Interviewer: The target is a transposase from Acinetobacter, with this sequence: MSKRHILKEVNAKSMCGMEIVVEQIFENTLEKNLTSAEIEQNWLPLSKIVISDKVINLDQDNTFAHPRTGKVFKVLNS

The starting binder is an antibody Fv: VH: QVKLVESGGGVVQPGRSLRLSCEASGFTISDHNMHWVRQAPGKGLEWVAVIIWSGGRTYYADSVKGRFTISRDNSKNTVFMQMDSLRAEDTAVYYCHRYQREIGGAFDYWGQGTLVTVSS VL: DIQMTQSPSTLSASVGDRVTITCRASQFIDIKLAWYQQKPGKAPKLLIYKASRLYSGVPSRFSGSGSETHFTLTISSLQPDDVATYYCQEAYFSSRTFGQGTKVEIK

Predicted complex (target, then binder):
């Protein structure tokens, strides 16, 4: 079983309603005998985002504090 | 080679509707946020709308909110914008764009655009 | 909402001059800023991304700098081919707001 990671753009929203774009780490586990469609549907978000080349862990509520401003955002999963 | 081809523009009276299309080739739109940007004749660039790659969440500029609807059909690799209740101020060339993380979300490919003219 | 304000609105300079255009964001945008060049009747072309990265094929006389809320585009030696309108754009928010543009002319 091998694991692959990619960065995908996601939106995050502050309490004041401003939305930003950040990158979230997604993981896919390649299993034998999967079709290409099944592989593509198997991307799952980790509780990790990337800002300015730093990995930031999301809290249990899918939130983070921006490392430069301290402003709290919630990642919007759609 | 990446291409984005806008179409569906035309001349319409105020209050009427148009539907714009943006056909992509050289990449798969399902992996990208897709945007519309417009430019009125002799004016600056204005962002209009975005559709998010994962589940179709959409955002709009205040000037078009409630009148325009961005959508996509991943099987046709095409983005649409339904424009209802058109006004003279919607007269512009309309461009579509993709988000690319490698260039920090900048827009590197610009097609010819499609001209929408709203006049009586 | 975020505002992107360019200065000056119009700039007139001689060939060979160093030209500087500023772009100010009303809110923090990190280095998520792009610069575009647009000539009359043409679609814009990307010059700079991530505030300071030169896009492929863009002449080295163009450079960008800045972070957070204050950004500059510099043309080290203005050429006749650089007569155009220049736009900044933030790429930090979902709204992708553009600056109002700066028209550069030759005296």
């Amino acid at each position: 079983m091998s694991k692959r990671h990619i960065l995908k753009e996601v939106n995050a929203k502050s309490m004041c309603g401003m939305e930003i774009v950040v990158e979230q780490i997604f993981e896919n586990t390649l299993e034998k005998n999967l079709t290409s469609a099944e592989i593509e549907q198997n991307w799952l978000p980790l509780s990790k985002i990337v800002i300015s080349d730093k990995v930031i862990n999301l809290d249990q509520d899918n939130t983070f504090a921006h490392p430069r401003t301290g402003k709290v955002f919630k990642v919007l999963n759609s | 080679q990446v291409k984005l081809v806008e179409s569906g523009g035309g001349v319409v009276q105020p209050g009427r509707s148009l539907r714009l299309s943006c056909e992509a080739s050289g990449f798969t739109i399902s992996d990208h946020n897709m945007h519309w940007v417009r430019q009125a004749p002799g004016k600056g660039l204005e962002w209009v709308a975005v559709i998010i790659w994962s589940g179709g969440r959409t955002y709009y500029a205040d000037s078009v909110k409630g009148r325009f609807t961005i959508s996509r059909d991943n099987s046709k690799n095409t983005v649409f914008m339904q424009m209802d209740s058109l006004r003279a101020e919607d007269t512009a060339v309309y461009y579509c764009h993709r988000y690319q993380r490698e260039i920090g979300g900048a827009f590197d490919y610009w097609g010819q655009g499609t001209l929408v003219t709203v006049s009586s | 909402d975020i505002q992107m304000t360019q200065s000056p609105s119009t700039l007139s300079a001689s060939v060979g001059d160093r030209v500087t255009i500023t772009c100010r964001a009303s809110q923090f945008i990190d280095i998520k800023l792009a610069w575009y060049q647009q000539k009359p009747g043409k679609a814009p072309k990307l010059l700079i991304y991530k505030a300071s990265r030169l896009y492929s094929g863009v002449p080295s006389r163009f450079s960008g700098s800045g972070s957070e809320t204050h950004f500059t585009l510099t043309i080290s030696s203005l050429q006749p081919d650089d007569v155009a309108t220049y736009y900044c754009q933030e790429a930090y928010f979902s709204s992708r707001t553009f600056g109002q543009g700066t028209k550069v002319e030759i005296k």

How does it sit on the target?

Designer: It has no reliable predicted placement. All structures and binding changes here come from computer predictions, not measurements. HC and LC mark the binder's heavy and light chains, each numbered sequentially.

Interviewer: In the first round, might LC p.Asp30Asn be expected to bind more poorly?

Designer: Yes, poorer binding is expected. The mutation removes a negative charge from CDR-L1, but neither version docks clearly enough to say why that matters.

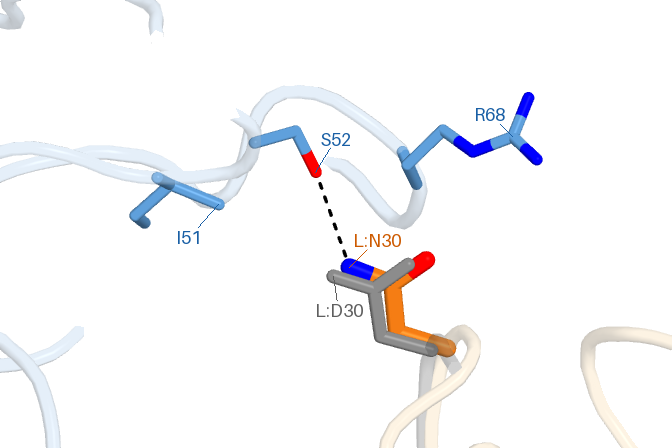
LC p.Asp30Asn, with the old side chain gray, the new one orange, and target Ile51, Ser52 and Arg68 blue. Each close-up shows one of several predicted models, with close polar atoms joined by dashes; the text goes by what most predictions agree on, which may be fewer bonds.

Interviewer: In which direction does HC p.Arg57Asn + HC p.Tyr99Leu + LC p.Lys32Met push binding?

Designer: Downward, in the prediction. Two positive charges and an aromatic ring go together, and the uncertain placement leaves the cause open.

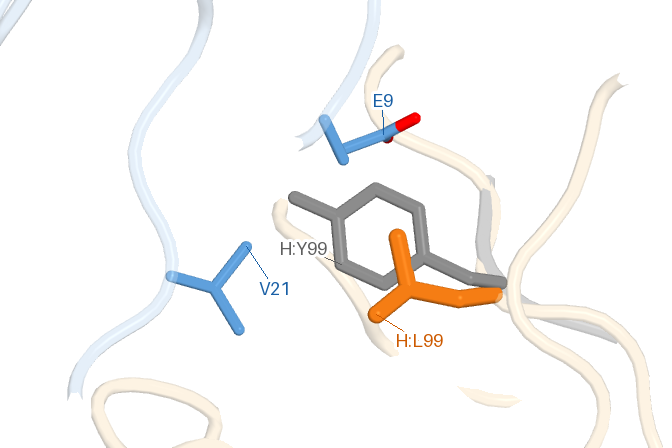
HC p.Tyr99Leu with target Glu9 and Val21.

Interviewer: After HC p.Ile52Lys + HC p.Ser54Thr + LC p.Tyr92Thr, does binding go down?

Designer: Yes, predicted binding drops. CDR-H2 gains a charge and CDR-L3 loses a ring, with no dependable contacts to interpret.

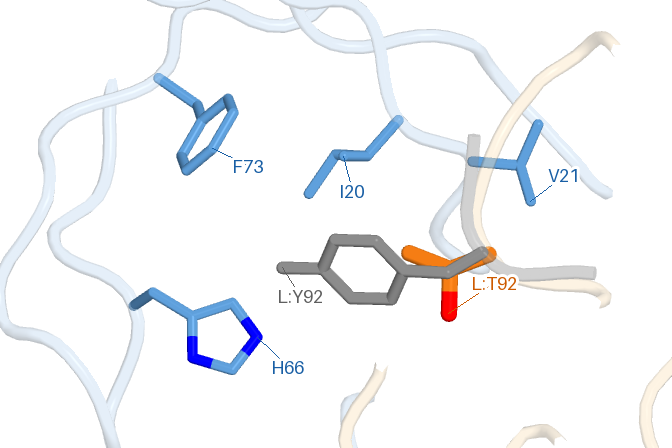
LC p.Tyr92Thr with target Ile20, Val21, His66 and Phe73.

Interviewer: Would HC p.Trp53Asp + LC p.Tyr92Val + LC p.Ser94Glu be preferred over the starting design?

Designer: No, the start is predicted to bind better. Removing two aromatics and adding two acids leaves the docking unresolved.

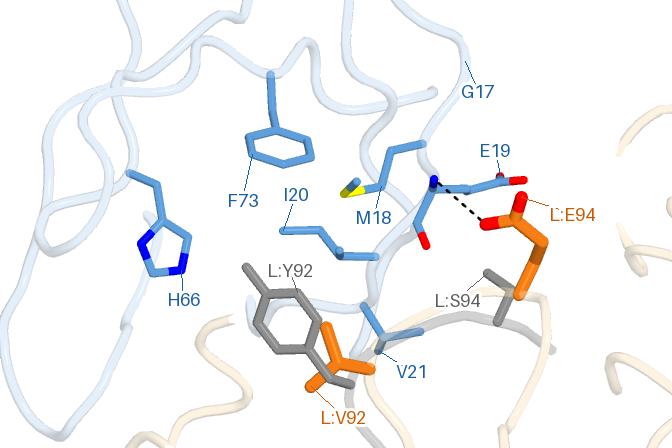
LC p.Tyr92Val + LC p.Ser94Glu with target Gly17 through Val21, His66 and Phe73.

Interviewer: Should I prioritize LC p.Phe28Tyr?

Designer: No particular reason; computed binding is about unchanged. The added hydroxyl doesn't settle the placement, and the start remains the current lead.

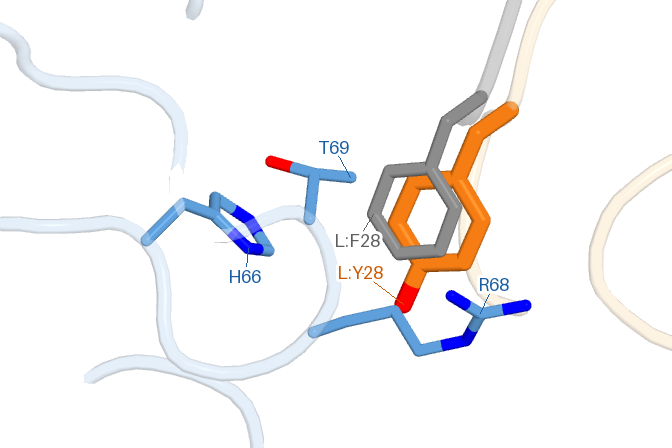
LC p.Phe28Tyr with target His66, Arg68 and Thr69.

Interviewer: Might HC p.Arg101Gly bind more poorly?

Designer: No, it is expected to bind far better, and becomes the current lead. The antibody now takes a definite position, with this CDR-H3 glycine just grazing target Leu7 and Glu23. Since glycine offers so little contact, I infer that arginine obstructs docking, or that glycine lets the loop adopt a more suitable shape.

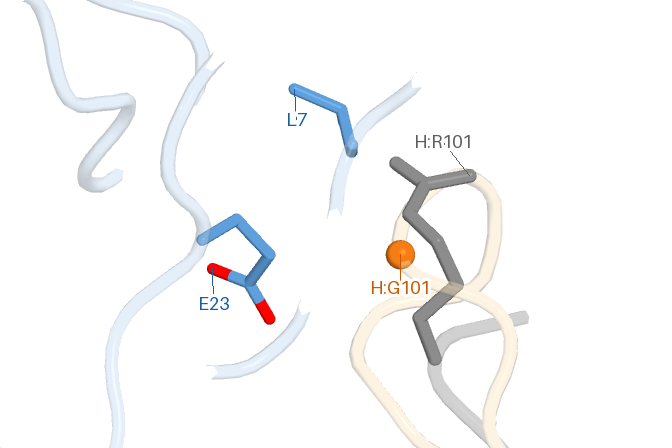
HC p.Arg101Gly with target Leu7 and Glu23.

Interviewer: Which way does HC p.Ser54Lys + LC p.Phe28Leu + LC p.Lys50Leu push binding?

Designer: Sharply downward, as modelled. LC Phe28 rests against target His66, Arg68 and Thr69, and LC Lys50 forms a salt bridge with target Asp53. The leucines preserve neither interaction, while HC Lys54 still contacts target Ser78. Other contacts come and go, but the lost ring and charge pair are plausible causes.

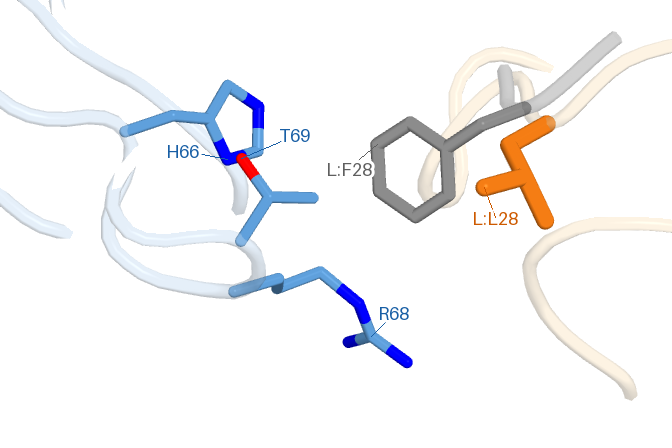
LC p.Phe28Leu with target His66, Arg68 and Thr69.

Interviewer: Does binding fall after HC p.Glu102Leu?

Designer: No, it is predicted to stay about level. Leucine gives up a salt bridge to target Lys3, suggesting that this pairing contributes little. The mutation isn't kept.

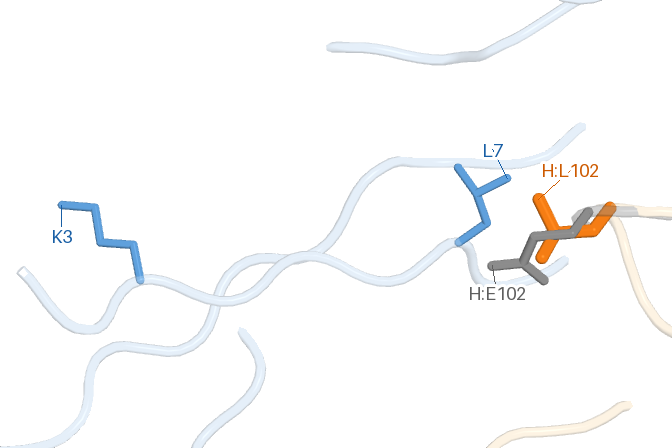
HC p.Glu102Leu with target Lys3 and Leu7.

Interviewer: Would HC p.Tyr59Ser be preferred over the current lead?

Designer: No, neither is expected to bind better, so tyrosine stays. Serine loses its hydrogen bonds and packing with target Asn11 and Glu19. However, HC Arg57 picks up a salt bridge to that glutamate, which may compensate.

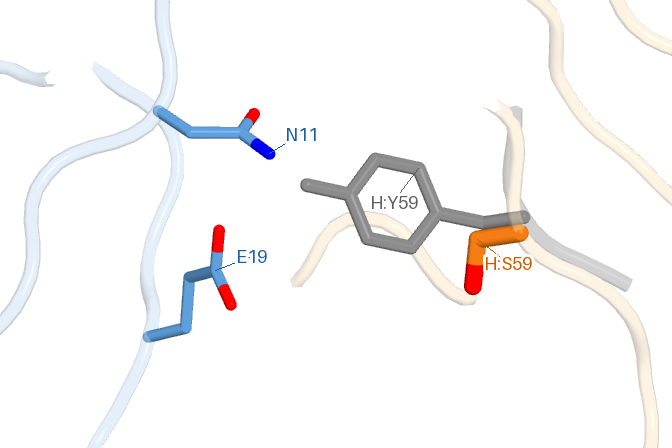
HC p.Tyr59Ser with target Asn11 and Glu19.

Interviewer: Should I prioritize LC p.Arg53Gln + LC p.Tyr92Phe + LC p.Ser94Thr?

Designer: No, predicted binding falls. LC Phe92 retains the contacts with target Ile20 and Val21 and adds target His66, while LC Thr94 keeps the hydrogen bond to target Asn11. Neutral LC Gln53 loses the salt bridge to target Asp53. That is my main suspect, though it isn't isolated, and HC Asn33 also stops packing against target Glu9.

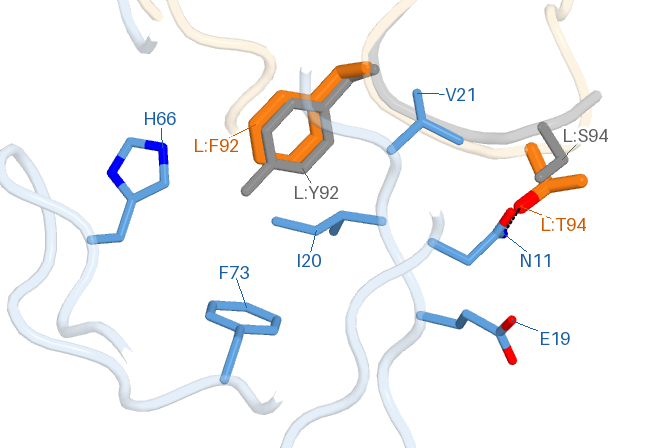
LC p.Tyr92Phe + LC p.Ser94Thr with target Asn11, Ile20, Val21 and His66.

Interviewer: Might HC p.Ile29Val + HC p.Ile52Arg + HC p.Ser54Gln weaken binding?

Designer: No, stronger binding is predicted, and all three join the current lead. Where HC Ile52 only brushes target Asn11, arginine packs against it and hydrogen-bonds to the backbone of target Ser78. HC Gln54 moves serine's hydrogen bond from that backbone to target Asn77's, and lies against both residues. HC position 29 makes no lasting contact either way. Longer polar side chains may suit the target's chain end, outweighing some packing lost by their neighbours.

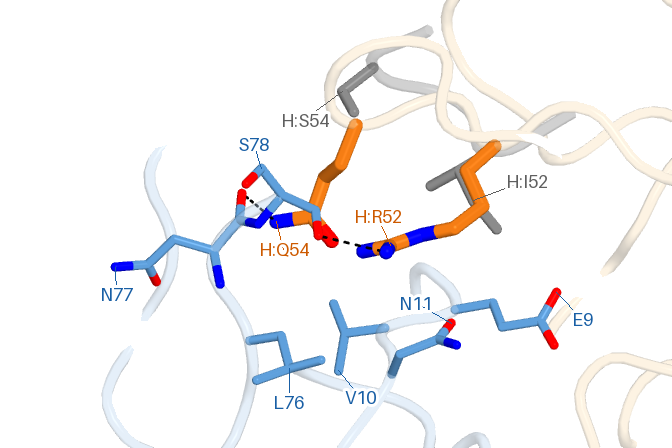
HC p.Ile52Arg + HC p.Ser54Gln with target Asn11, Asn77 and Ser78.

Interviewer: Where does HC p.Trp53Leu + HC p.Arg57Gly + HC p.Tyr59Trp take binding?

Designer: Far downward, by prediction. HC Trp53 lies against target Lys8 and Phe26 and hydrogen-bonds to the backbone of target Glu9; leucine keeps only the lysine contact. HC Trp59 packs but loses tyrosine's hydrogen bonds, and HC Gly57 gives up glancing contacts with target Leu76 and Ser78. HC Arg52 loses its hold too, so the damage seems spread across CDR-H2.

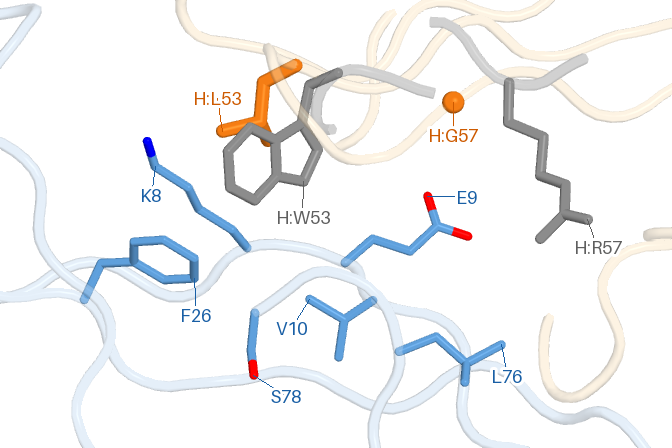
HC p.Trp53Leu + HC p.Arg57Gly with target Lys8, Glu9, Phe26, Leu76 and Ser78.

Interviewer: On this lead, does HC p.Glu102Leu lower binding?

Designer: No, modelled binding holds roughly steady. Either side chain merely skims target Leu7, and glutamate stays.

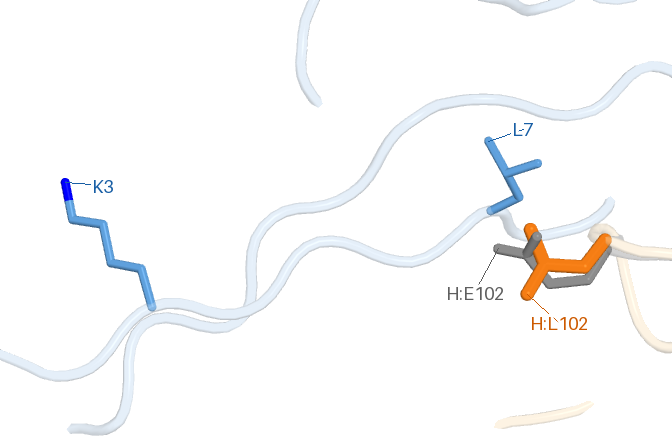
HC p.Glu102Leu with target Lys3 and Leu7.

Interviewer: Would LC p.Lys32Ser be preferred over the current lead?

Designer: Yes, it is predicted to bind better and is carried forward. Lysine's salt bridge to target Glu23 disappears, and serine makes no stable contact, but HC Arg57 gains a bridge to target Glu19. Perhaps the smaller residue lets the interface settle more favorably. Salt bridges cost energy by stripping water from charges, so they don't always pay.

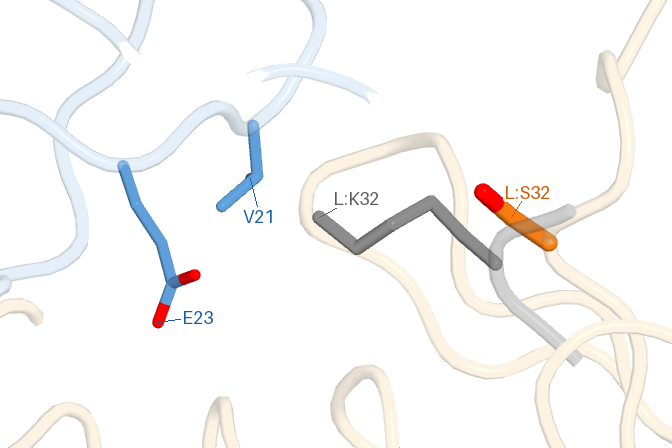
LC p.Lys32Ser with target Val21 and Glu23.

Interviewer: Is HC p.Trp53Asn + HC p.Tyr59Asn + LC p.Tyr92Ile one to prioritize?

Designer: No, computed binding falls steeply, and the placement becomes uncertain again. Three rings vanish: HC Trp53 against target Lys8, Glu9 and Phe26, HC Tyr59 against target Glu19, and LC Tyr92 against target Ile20. The smaller replacements probably cannot cover those surfaces, though their effects can't be separated.

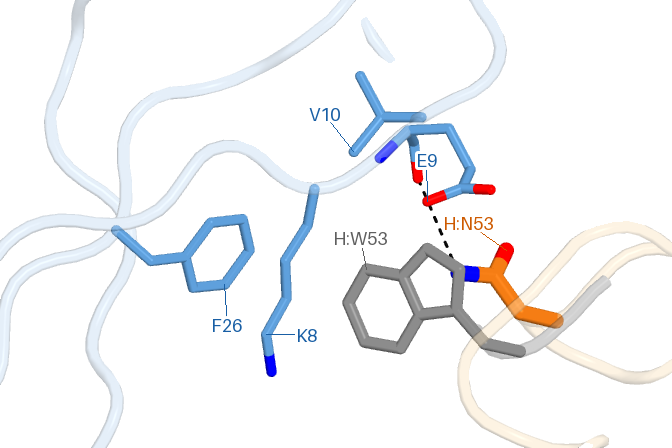
HC p.Trp53Asn with target Lys8, Glu9, Val10 and Phe26.

Interviewer: With LC Ser32 in place, might HC p.Glu102Leu bind more poorly?

Designer: Yes, poorer binding is now expected. Glutamate has no persistent partner and leucine scarcely reaches target Glu23, so the contacts don't explain the drop.

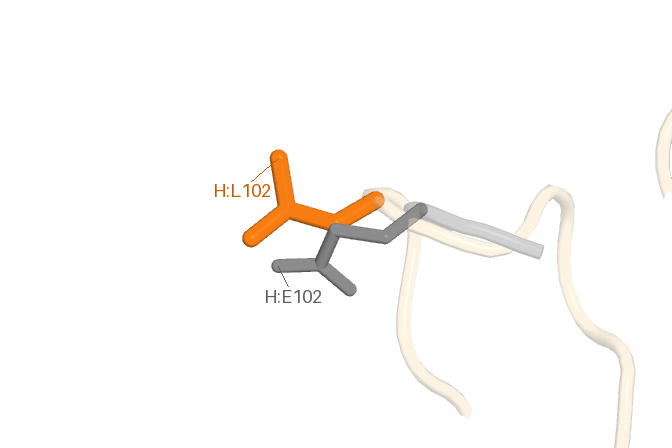
HC p.Glu102Leu, with no target residue close enough to draw.

Interviewer: In which direction does LC p.Ser95Gln push binding?

Designer: Downward, as predicted, so serine stays. Neither residue steadily engages the target, leaving the reason unclear.

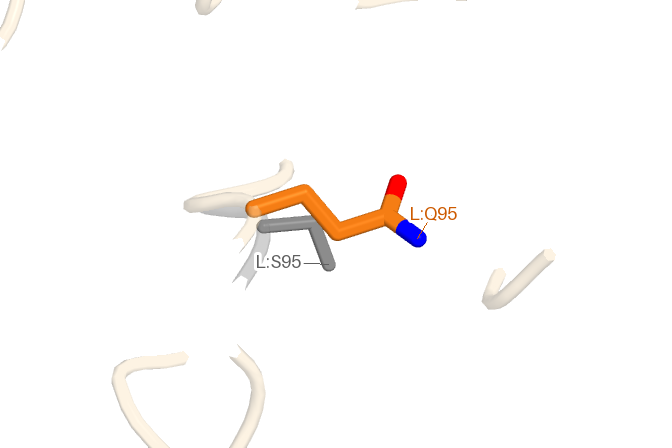
LC p.Ser95Gln, with no target residue close enough to draw.

Interviewer: Which design comes out best overall?

Designer: The one carrying HC p.Ile29Val + HC p.Ile52Arg + HC p.Ser54Gln + HC p.Arg101Gly + LC p.Lys32Ser. It has a confidently modelled interface and far better predicted binding than the start. Its sequence is: VH: QVKLVESGGGVVQPGRSLRLSCEASGFTVSDHNMHWVRQAPGKGLEWVAVIRWQGGRTYYADSVKGRFTISRDNSKNTVFMQMDSLRAEDTAVYYCHRYQGEIGGAFDYWGQGTLVTVSS VL: DIQMTQSPSTLSASVGDRVTITCRASQFIDISLAWYQQKPGKAPKLLIYKASRLYSGVPSRFSGSGSETHFTLTISSLQPDDVATYYCQEAYFSSRTFGQGTKVEIK

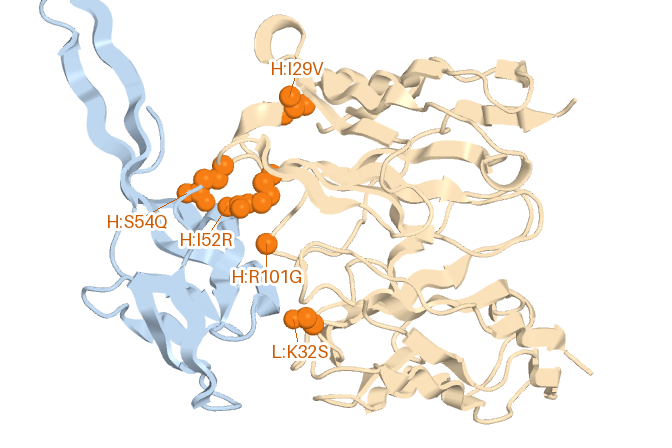
The final complex, with the target pale blue, the binder pale orange and the changed side chains as orange spheres.

Interviewer: So what does this target want from a binder?

Designer: The predictions favor small residues at HC 101 and LC 32, where glycine and serine each help as single mutations. Along the target's strands, they favor aromatics: HC Trp53 over target Lys8, Glu9 and Phe26, HC Tyr99 against target Glu9 and Glu23, and LC Tyr92 and Phe93 around target Ile20.

At the target's loops, they favor long hydrogen-bonding side chains, HC Arg52 and Gln54, beside target Asn77 and Ser78. They also favor positive LC Lys50 and Arg53 at target Asp53, and aromatic LC Phe28 and acidic LC Asp30 by target Arg68. Most of these preferences rest on grouped mutations or modelled contacts alone.

The predictions argue against stripping several rings at once, neutralizing the partners of target Asp53, or keeping arginine at HC 101. Even HC Glu102 and LC Ser95, which lack steady contacts in the final design, are best left in place.